# Side-chain changes in a minibinder against an aminopeptidase N-like domain

The target was a protein from Flavobacteriales containing an aminopeptidase N-like N-terminal domain; the sequence used may represent only one domain of it. Its binding site combined nonpolar strand residues, including Phe118, Phe120, Val157 and Met176, with more polar positions such as Gln110, Gln122, Gln124 and His178.

Target sequence: MDTHSNARPNEARITHLDLDITVDMAAERITGVANYDLEATADRIVFDTDGLSIERVSLADGTEVEFELGDSTFLGRALTVHIPKGTKRLSIAYHTGERSSALQWLSPQQTADRVHPFLFTQGQAILTRTWIPVQDSPGIRFTYNASVRVPKELMAVMSAANPTERTADGAYTFRMEHPIPAYLIALAVG

Starting binder, a 63-residue minibinder: HDDDKDDDDDDDDEEDEEDKEILKYYIQVLKIILRYLDPKNKKDKKEPKKFLKQLKELEKEDS

Folding the sequences together gives this model.
Amino acid sequence: MDTHSNARPNEARITHLDLDITVDMAAERITGVANYDLEATADRIVFDTDGLSIERVSLADGTEVEFELGDSTFLGRALTVHIPKGTKRLSIAYHTGERSSALQWLSPQQTADRVHPFLFTQGQAILTRTWIPVQDSPGIRFTYNASVRVPKELMAVMSAANPTERTADGAYTFRMEHPIPAYLIALAVG
Amino acid sequence: HDDDKDDDDDDDDEEDEEDKEILKYYIQVLKIILRYLDPKNKKDKKEPKKFLKQLKELEKEDS
């Protein structure tokens, strides 16, 4: 039982994340979609958020579903999504707010090359919810893939397989085939 | 150095190998972050120390 997460894994739990995001270094904002495989025996799933703007939640066929954000507490705000029982896939469109405790945005003057801005994340212990709507509990483990778009002169790396060479268009993909808790998702852009 | 002959631990090797790979990827990102933080930037010495502490703790788990 995790008192530091709003998640209710006995009702519904995530098993896989396909994260599809764009990193806007100038605006210091991440915008995108968290696509989840899940196992649900109830008619709702609860995620952790903290400072996120939730734009839309939809089923695999594109049907929008109702959701609400709970009261703000030290855990952030619970995102409750109303789903048909047995739902297996869900998409959460969102963007980060002005302050995300996990996101450390560095100006060029703060970096080793002093030319390019840099972004890195610190998800431990419960800060991943500040940049991804997620079940942010050590007891909930899931695999992830990511598709990350950054400015073409920059590169992205994550805590996953195949950080590779710089791409021409700033698009990078990542795979983590082992189930992990959310706080081990890490991103750096620079 | 300990030269004792090790027994095979077949049943546990897959979990240890997954944990080691997960840890390896996470440590790899931390090391990249440390490279991008300017070691000569005297305004923010706390961030490199914070990441070095995390790296030290994670390497302890990779035993």

The binder's first helix lay along this site, from Glu18 beside target His178 to Tyr36 beside target Phe118. A loop passed target Ala112, and the second helix met target Gln122. Each variant was made from, and compared with, the best design so far, called the parent. All structures and outcomes described here were computed, and no affinity was measured.

## Asn41 to Ser

Replacing Asn41 with Ser in the binder's loop was predicted to be neutral. The asparagine had only grazed target Gln109 and Gln110, and the shorter serine made no lasting contact, although binder Lys43 now lay against Gln110. There was apparently little to lose, and the parent was retained.

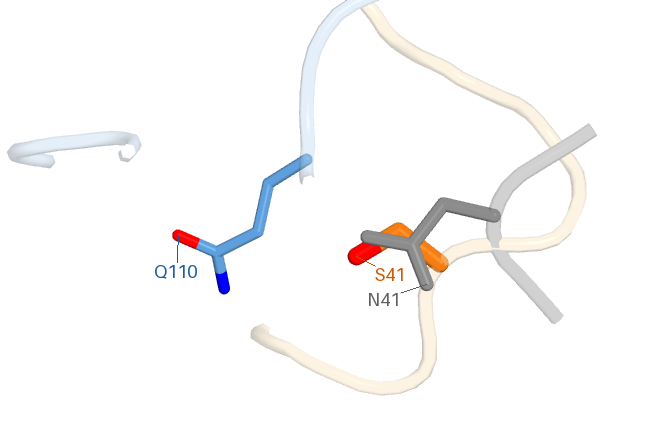
Asn41 to Ser near target Gln110, with the old binder laid onto the new pose; in the close-ups, the old side chain is gray, the new one orange and target residues blue. Dashes in these pictures mark polar contacts in a single prediction; the text goes by what most predictions agree on, which may be fewer bonds.

## Ile33 to Phe and Tyr36 to Val

Changing Ile33 to Phe and Tyr36 to Val in the first helix left predicted affinity about level, and neither was kept. Phe33 rested on target Phe118 and Phe120, as isoleucine had. Val36 preserved the Phe118 contact and the main-chain hydrogen bond to target Ala112, and also touched Thr111. Opposing effects could have cancelled.

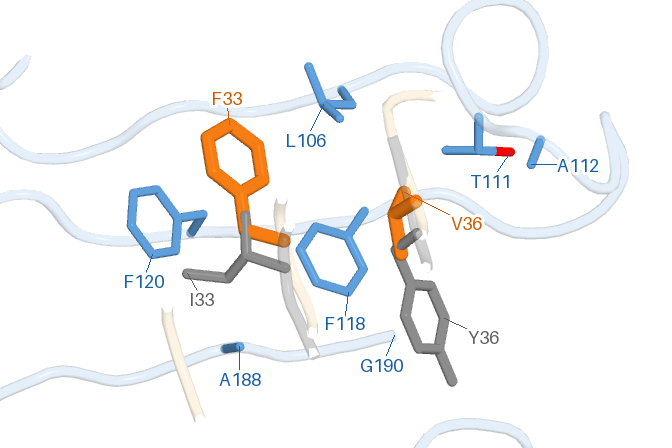
Ile33 to Phe and Tyr36 to Val, with target Thr111, Ala112, Phe118 and Phe120.

## Asp38 to Gly and Asn41 to Gln

The loop changes Asp38 to Gly and Asn41 to Gln were together predicted to be beneficial, and this variant became the parent. Asp38 had contacted target Thr111 and Ala112 and formed a salt bridge with Arg114. Gly38 instead made a backbone-to-backbone hydrogen bond with target Gln110, against which the longer Gln41 also settled. Binder Lys45 and Glu47 gained hydrogen bonds to target Gln104. Glycine's flexibility may have let the loop fit more closely, but the contributions of the two changes could not be separated.

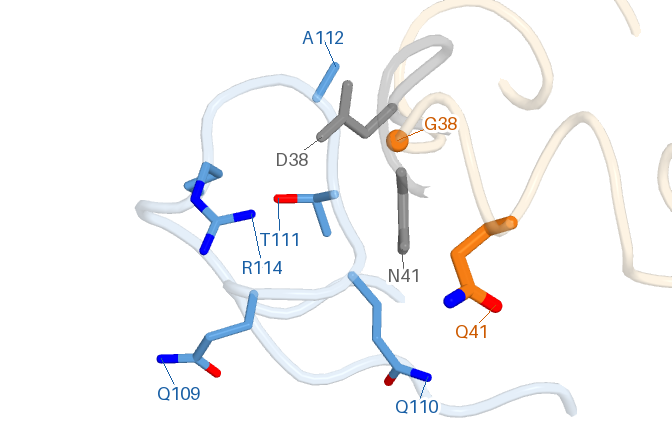
Asp38 to Gly and Asn41 to Gln, with target Gln109 through Ala112 and Arg114.

## Tyr36 to Trp

With Tyr36 changed to Trp, the binder was about as likely to bind, by the model, and the parent stood. Both residues touched target Phe118 and hydrogen-bonded to Ala112 through the backbone. Such a bond requires no particular side chain, which may explain the tolerance.

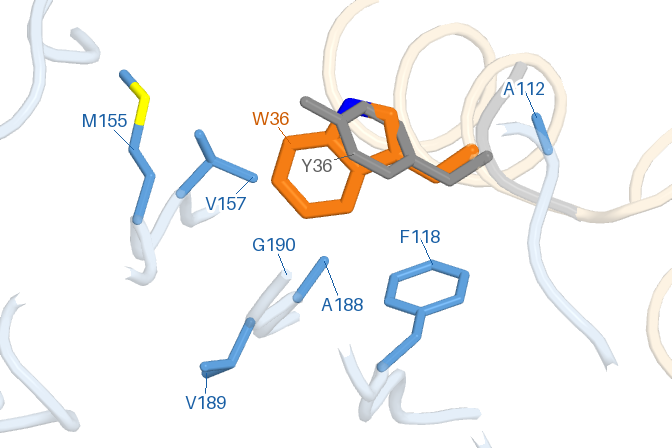
Tyr36 to Trp, with target Ala112, Phe118 and Val157.

## Glu18 to Arg

Changing Glu18 to Arg in the first helix was neutral in the prediction and was not adopted. Either side chain leaned on target His178, suggesting that this contact depended little on charge.

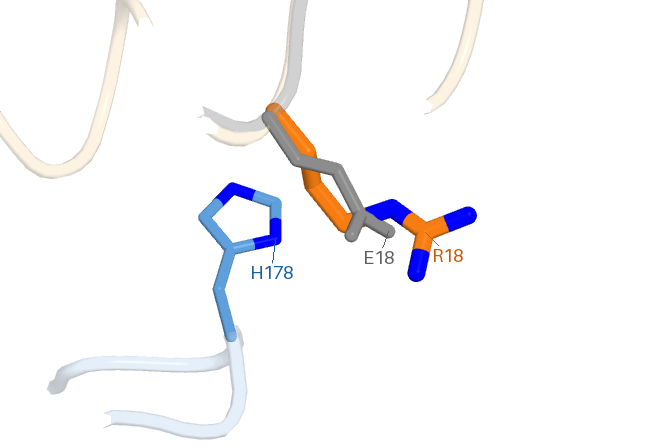
Glu18 to Arg beside target His178.

## Tyr25 to His and Gln54 to Gly

Predicted affinity fell when Tyr25 was changed to His and Gln54 to Gly, and the variant was discarded. In the first helix, His25 retained the tyrosine's contacts with target Ser159, Ala160, Ala161 and Met176, adding a hydrogen bond to the Ala160 backbone. In the second, Gly54 lost the bond that glutamine made to target Gln124 in this parent, and binder Glu47 lost contact with target Gln104, Phe120 and Gln122. Glycine tends to destabilize helices and may have loosened this one, though the smaller ring at position 25 could also have been responsible.

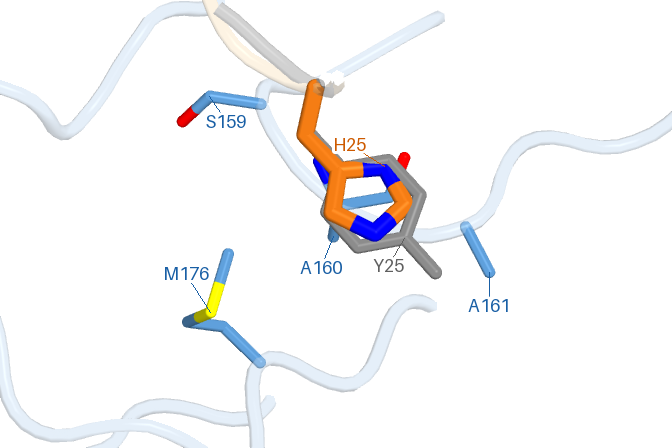
Tyr25 to His, with target Ser159, Ala160, Ala161 and Met176.

## Leu37 to Ile

The loop change Leu37 to Ile had no clear effect on predicted affinity, so leucine remained. Leucine had reached both Phe118 and Phe120 of the target, whereas isoleucine reached only Phe120. Binder Lys45 and Glu47 also lost their hydrogen bonds to target Gln104, which were therefore probably dispensable.

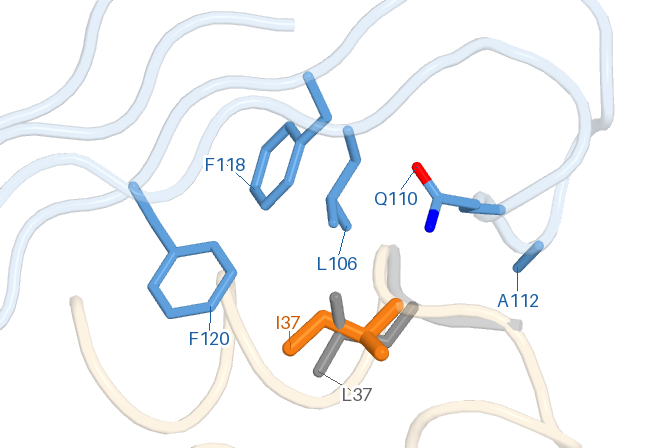
Leu37 to Ile, with target Leu106, Phe118 and Phe120.

## Ile33 to Phe

On its own, Ile33 to Phe was predicted to be deleterious and was rejected. The ring still met target Phe118 and Phe120, but binder Leu37 came away from Phe120 and the bonds to target Gln104 disappeared. New contacts, including a hydrogen bond from binder Tyr26 to target Gln122, did not compensate. The larger residue may have crowded the neighboring loop. Its earlier neutral showing involved both Val36 and a different loop, so the cost appeared to depend on context.

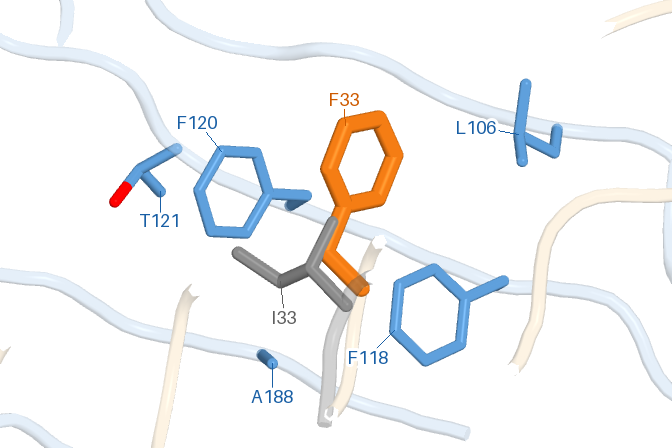
Ile33 to Phe, with target Leu106, Phe118 and Phe120.

## Glu21 to Met and Tyr25 to Phe

Changing Glu21 to Met and Tyr25 to Phe made the binder far less likely to bind, by the model, and the parent was kept. The variant could not be placed reliably on the target, so its contacts were unknown. In the parent, Glu21 had hydrogen-bonded to target His178, a bond methionine is poorly suited to make. Phenylalanine removed the hydroxyl from the ring lying over target Ser159 through Ala161 and Met176. Either loss of polarity, or both, might have mattered.

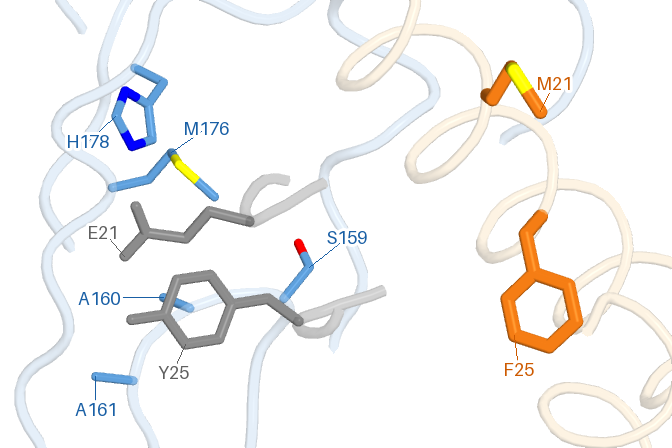
Glu21 to Met and Tyr25 to Phe, laid onto the earlier design's pose, with target Ser159 through Ala161, Met176 and His178.

## Phe51 to Glu

Predicted affinity rose with Phe51 to Glu in the second helix, and the change was carried forward. The phenylalanine had lain against target Phe120 and Gln122; glutamate instead hydrogen-bonded to Gln122. Binder Lys45 and Pro48 moved onto Phe120 as Glu47 left it. A polar residue may have suited the glutamine-rich edge of the site better, while removing the ring perhaps allowed its neighbors to settle.

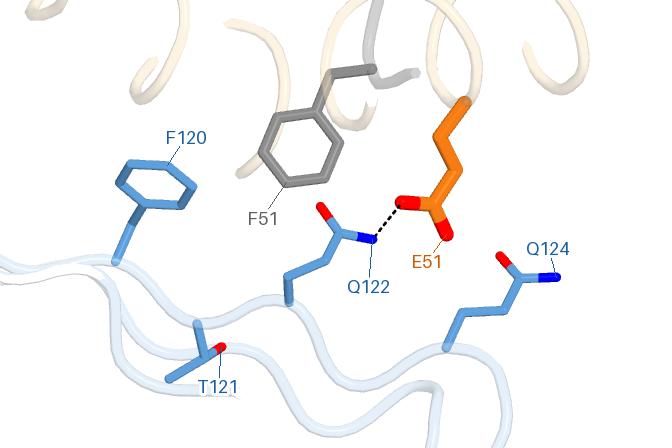
Phe51 to Glu, with target Phe120, Gln122 and Gln124.

## Leu55 to Tyr

Leu55 to Tyr, one turn further along, was predicted to be beneficial and gave the next parent. Leucine had no persistent contact with the target, whereas tyrosine hydrogen-bonded to target Gln124 and rested against Leu184. Its longer reach, with a nonpolar ring and a polar tip, probably matched this mixed surface.

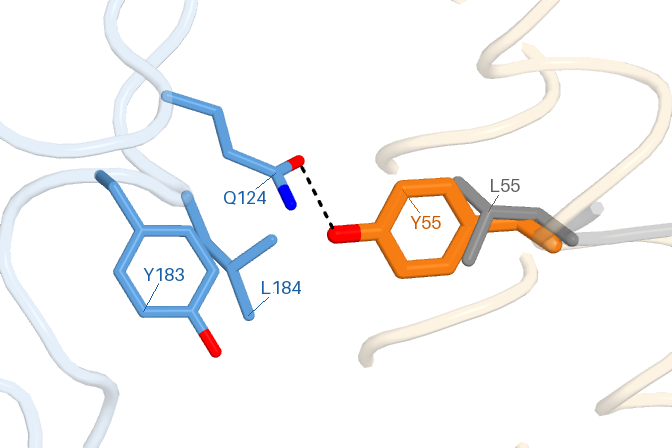
Leu55 to Tyr, with target Gln124, Tyr183 and Leu184.

## Leu37 to Tyr

Changing Leu37 to Tyr was predicted to be strongly deleterious, and it was dropped. Tyrosine kept the contact with target Phe120 and added Leu106, but binder Gln41 lost Leu106, and Lys45 lost target Gln104 and Phe120. Since isoleucine had been tolerated, a bulky, hydroxyl-bearing ring may have fitted poorly here, although the contacts alone did not explain so large a fall.

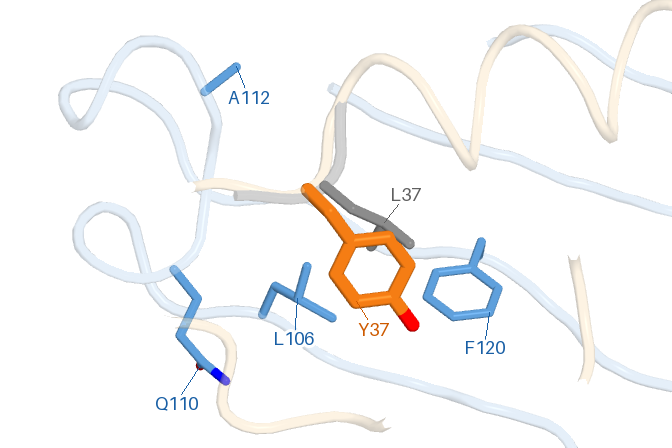
Leu37 to Tyr, with target Leu106, Gln110, Ala112 and Phe120.

## Glu21 to Gln and Glu51 to Lys

The combination of Glu21 to Gln and Glu51 to Lys was predicted to be neutral and was set aside. Gln21 stayed against target His178 without the hydrogen bond. Glu51 only brushed target Gln124 in this parent, and Lys51 was similarly peripheral. This suggested that the earlier gain at position 51 owed more to replacing phenylalanine than to adding negative charge.

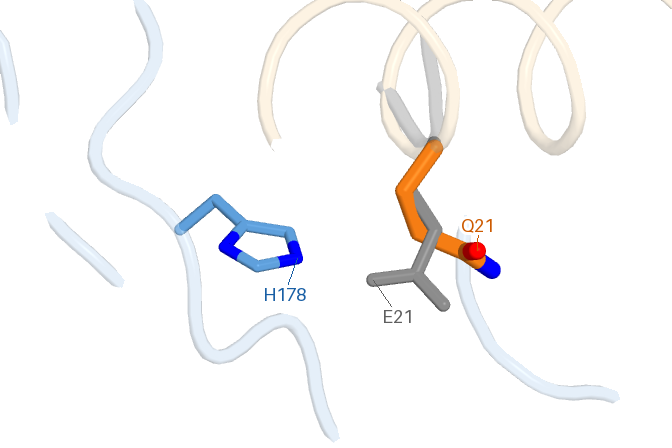
Glu21 to Gln beside target His178.

## Asp10 to Glu, Glu21 to Gln, Tyr36 to His and Glu47 to Lys

With Asp10 to Glu, Glu21 to Gln, Tyr36 to His and Glu47 to Lys, the binder was more likely to bind, by the model, and all four changes entered the parent. Position 10 remained off the interface. Gln21 this time kept the hydrogen bond to target His178, and His36 preserved the contacts with target Ala112 and Phe118. Lys47, in the second helix, still touched target Gln122 and gained a hydrogen bond to the Gln124 backbone, plausibly through its long, amine-tipped side chain. Binder Gln41 also bonded to target Gln110. Lys47 offered a reasonable explanation, but it was never tested alone.

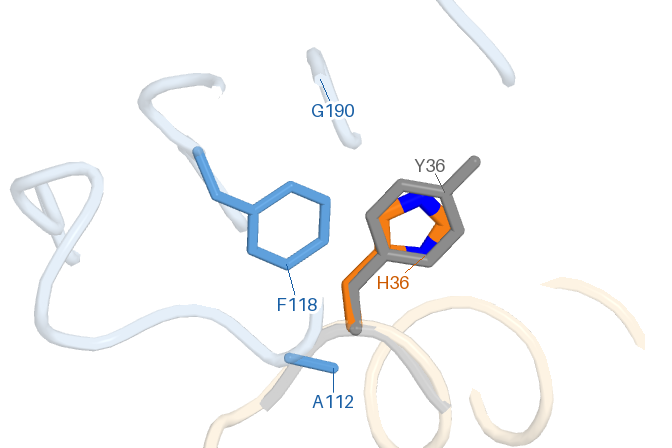
Tyr36 to His, with target Ala112, Phe118 and Gly190.

## Gln21 to Glu and Gln28 to Arg

Returning Gln21 to Glu while changing Gln28 to Arg left predicted affinity essentially unchanged, and the parent stood. Position 21 held its bond to target His178. Gln28 had scarcely reached target Asn162, whereas arginine hydrogen-bonded to it and to the backbones of Met158 and Ala160. Binder Leu37 lost target Phe118. The new bonds may merely have repaid the cost of displacing water.

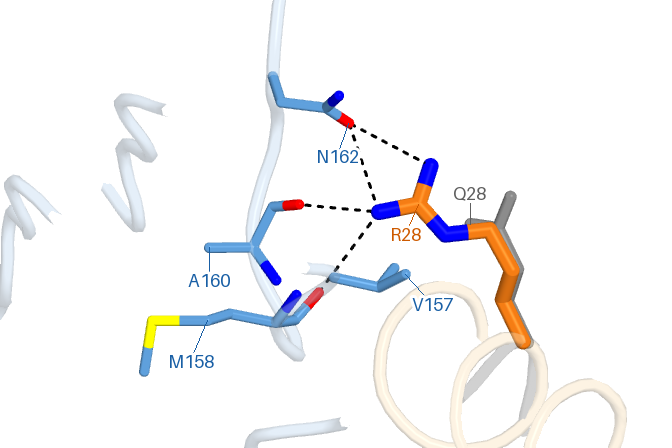
Gln28 to Arg, with target Met158, Ala160 and Asn162.

## Asp2 to His and Asp19 to Glu

Asp2 to His and Asp19 to Glu were jointly predicted to be neutral and were not retained. Position 2, near the binder's N-terminus, never engaged the target, and Glu19 in the first helix lost only a marginal approach to target Arg141. Contacts around the binder's loop shifted without evident benefit.

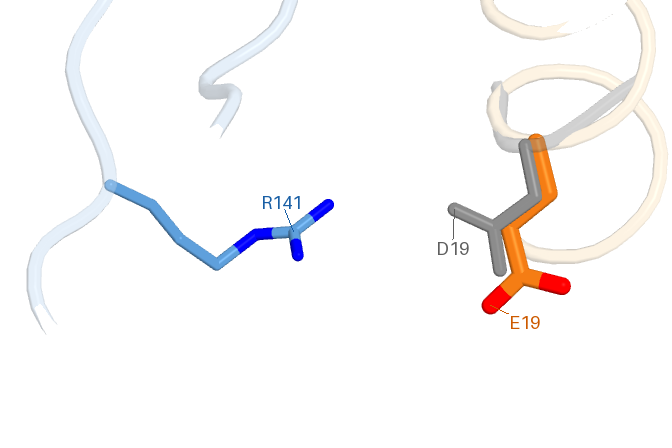
Asp19 to Glu near target Arg141.

## What the predictions favor at this site

The best design was the variant that introduced Glu10, Gln21, His36 and Lys47, inheriting Gly38, Gln41, Glu51 and Tyr55. It was predicted to be far more likely to bind than the starting design, and its interface was modelled with confidence.

Final binder: HDDDKDDDDEDDDEEDEEDKQILKYYIQVLKIILRHLGPKQKKDKKKPKKELKQYKELEKEDS

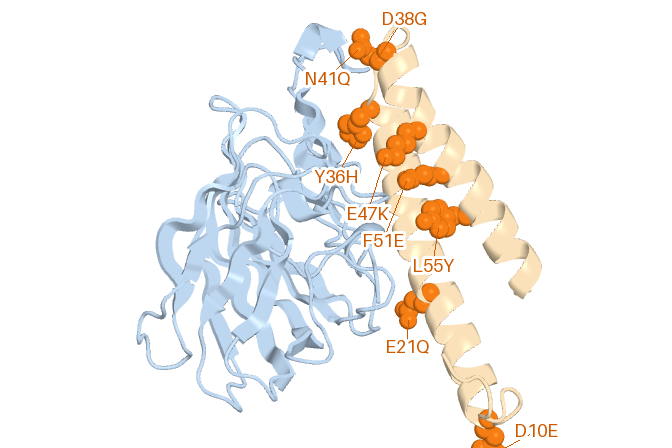
The final complex, with the target pale blue, the binder pale orange and side chains that differ from the start as orange spheres.

The predictions favored a largely nonpolar face on the binder's first helix. Ile22, Tyr26, Val29 and Ile32, none of them varied, covered target Ile180, Leu184, Met158 and Val157, respectively. Moderately sized aliphatic residues at binder positions 33 and 37 suited target Phe118 and Phe120. Tyr25 over target Met176 and Glu or Gln at position 21 beside target His178 appeared worth preserving, while positions 18 and 36 tolerated varied side chains.

Around this core, the model favored Gly38 with Gln41 at target Gln110, a polar residue at position 51, and Tyr55, possibly aided by Lys47, at target Gln124. It argued against aromatic rings at position 37 and, depending on context, 33, and against pairing Met21 with Phe25 or His25 with Gly54.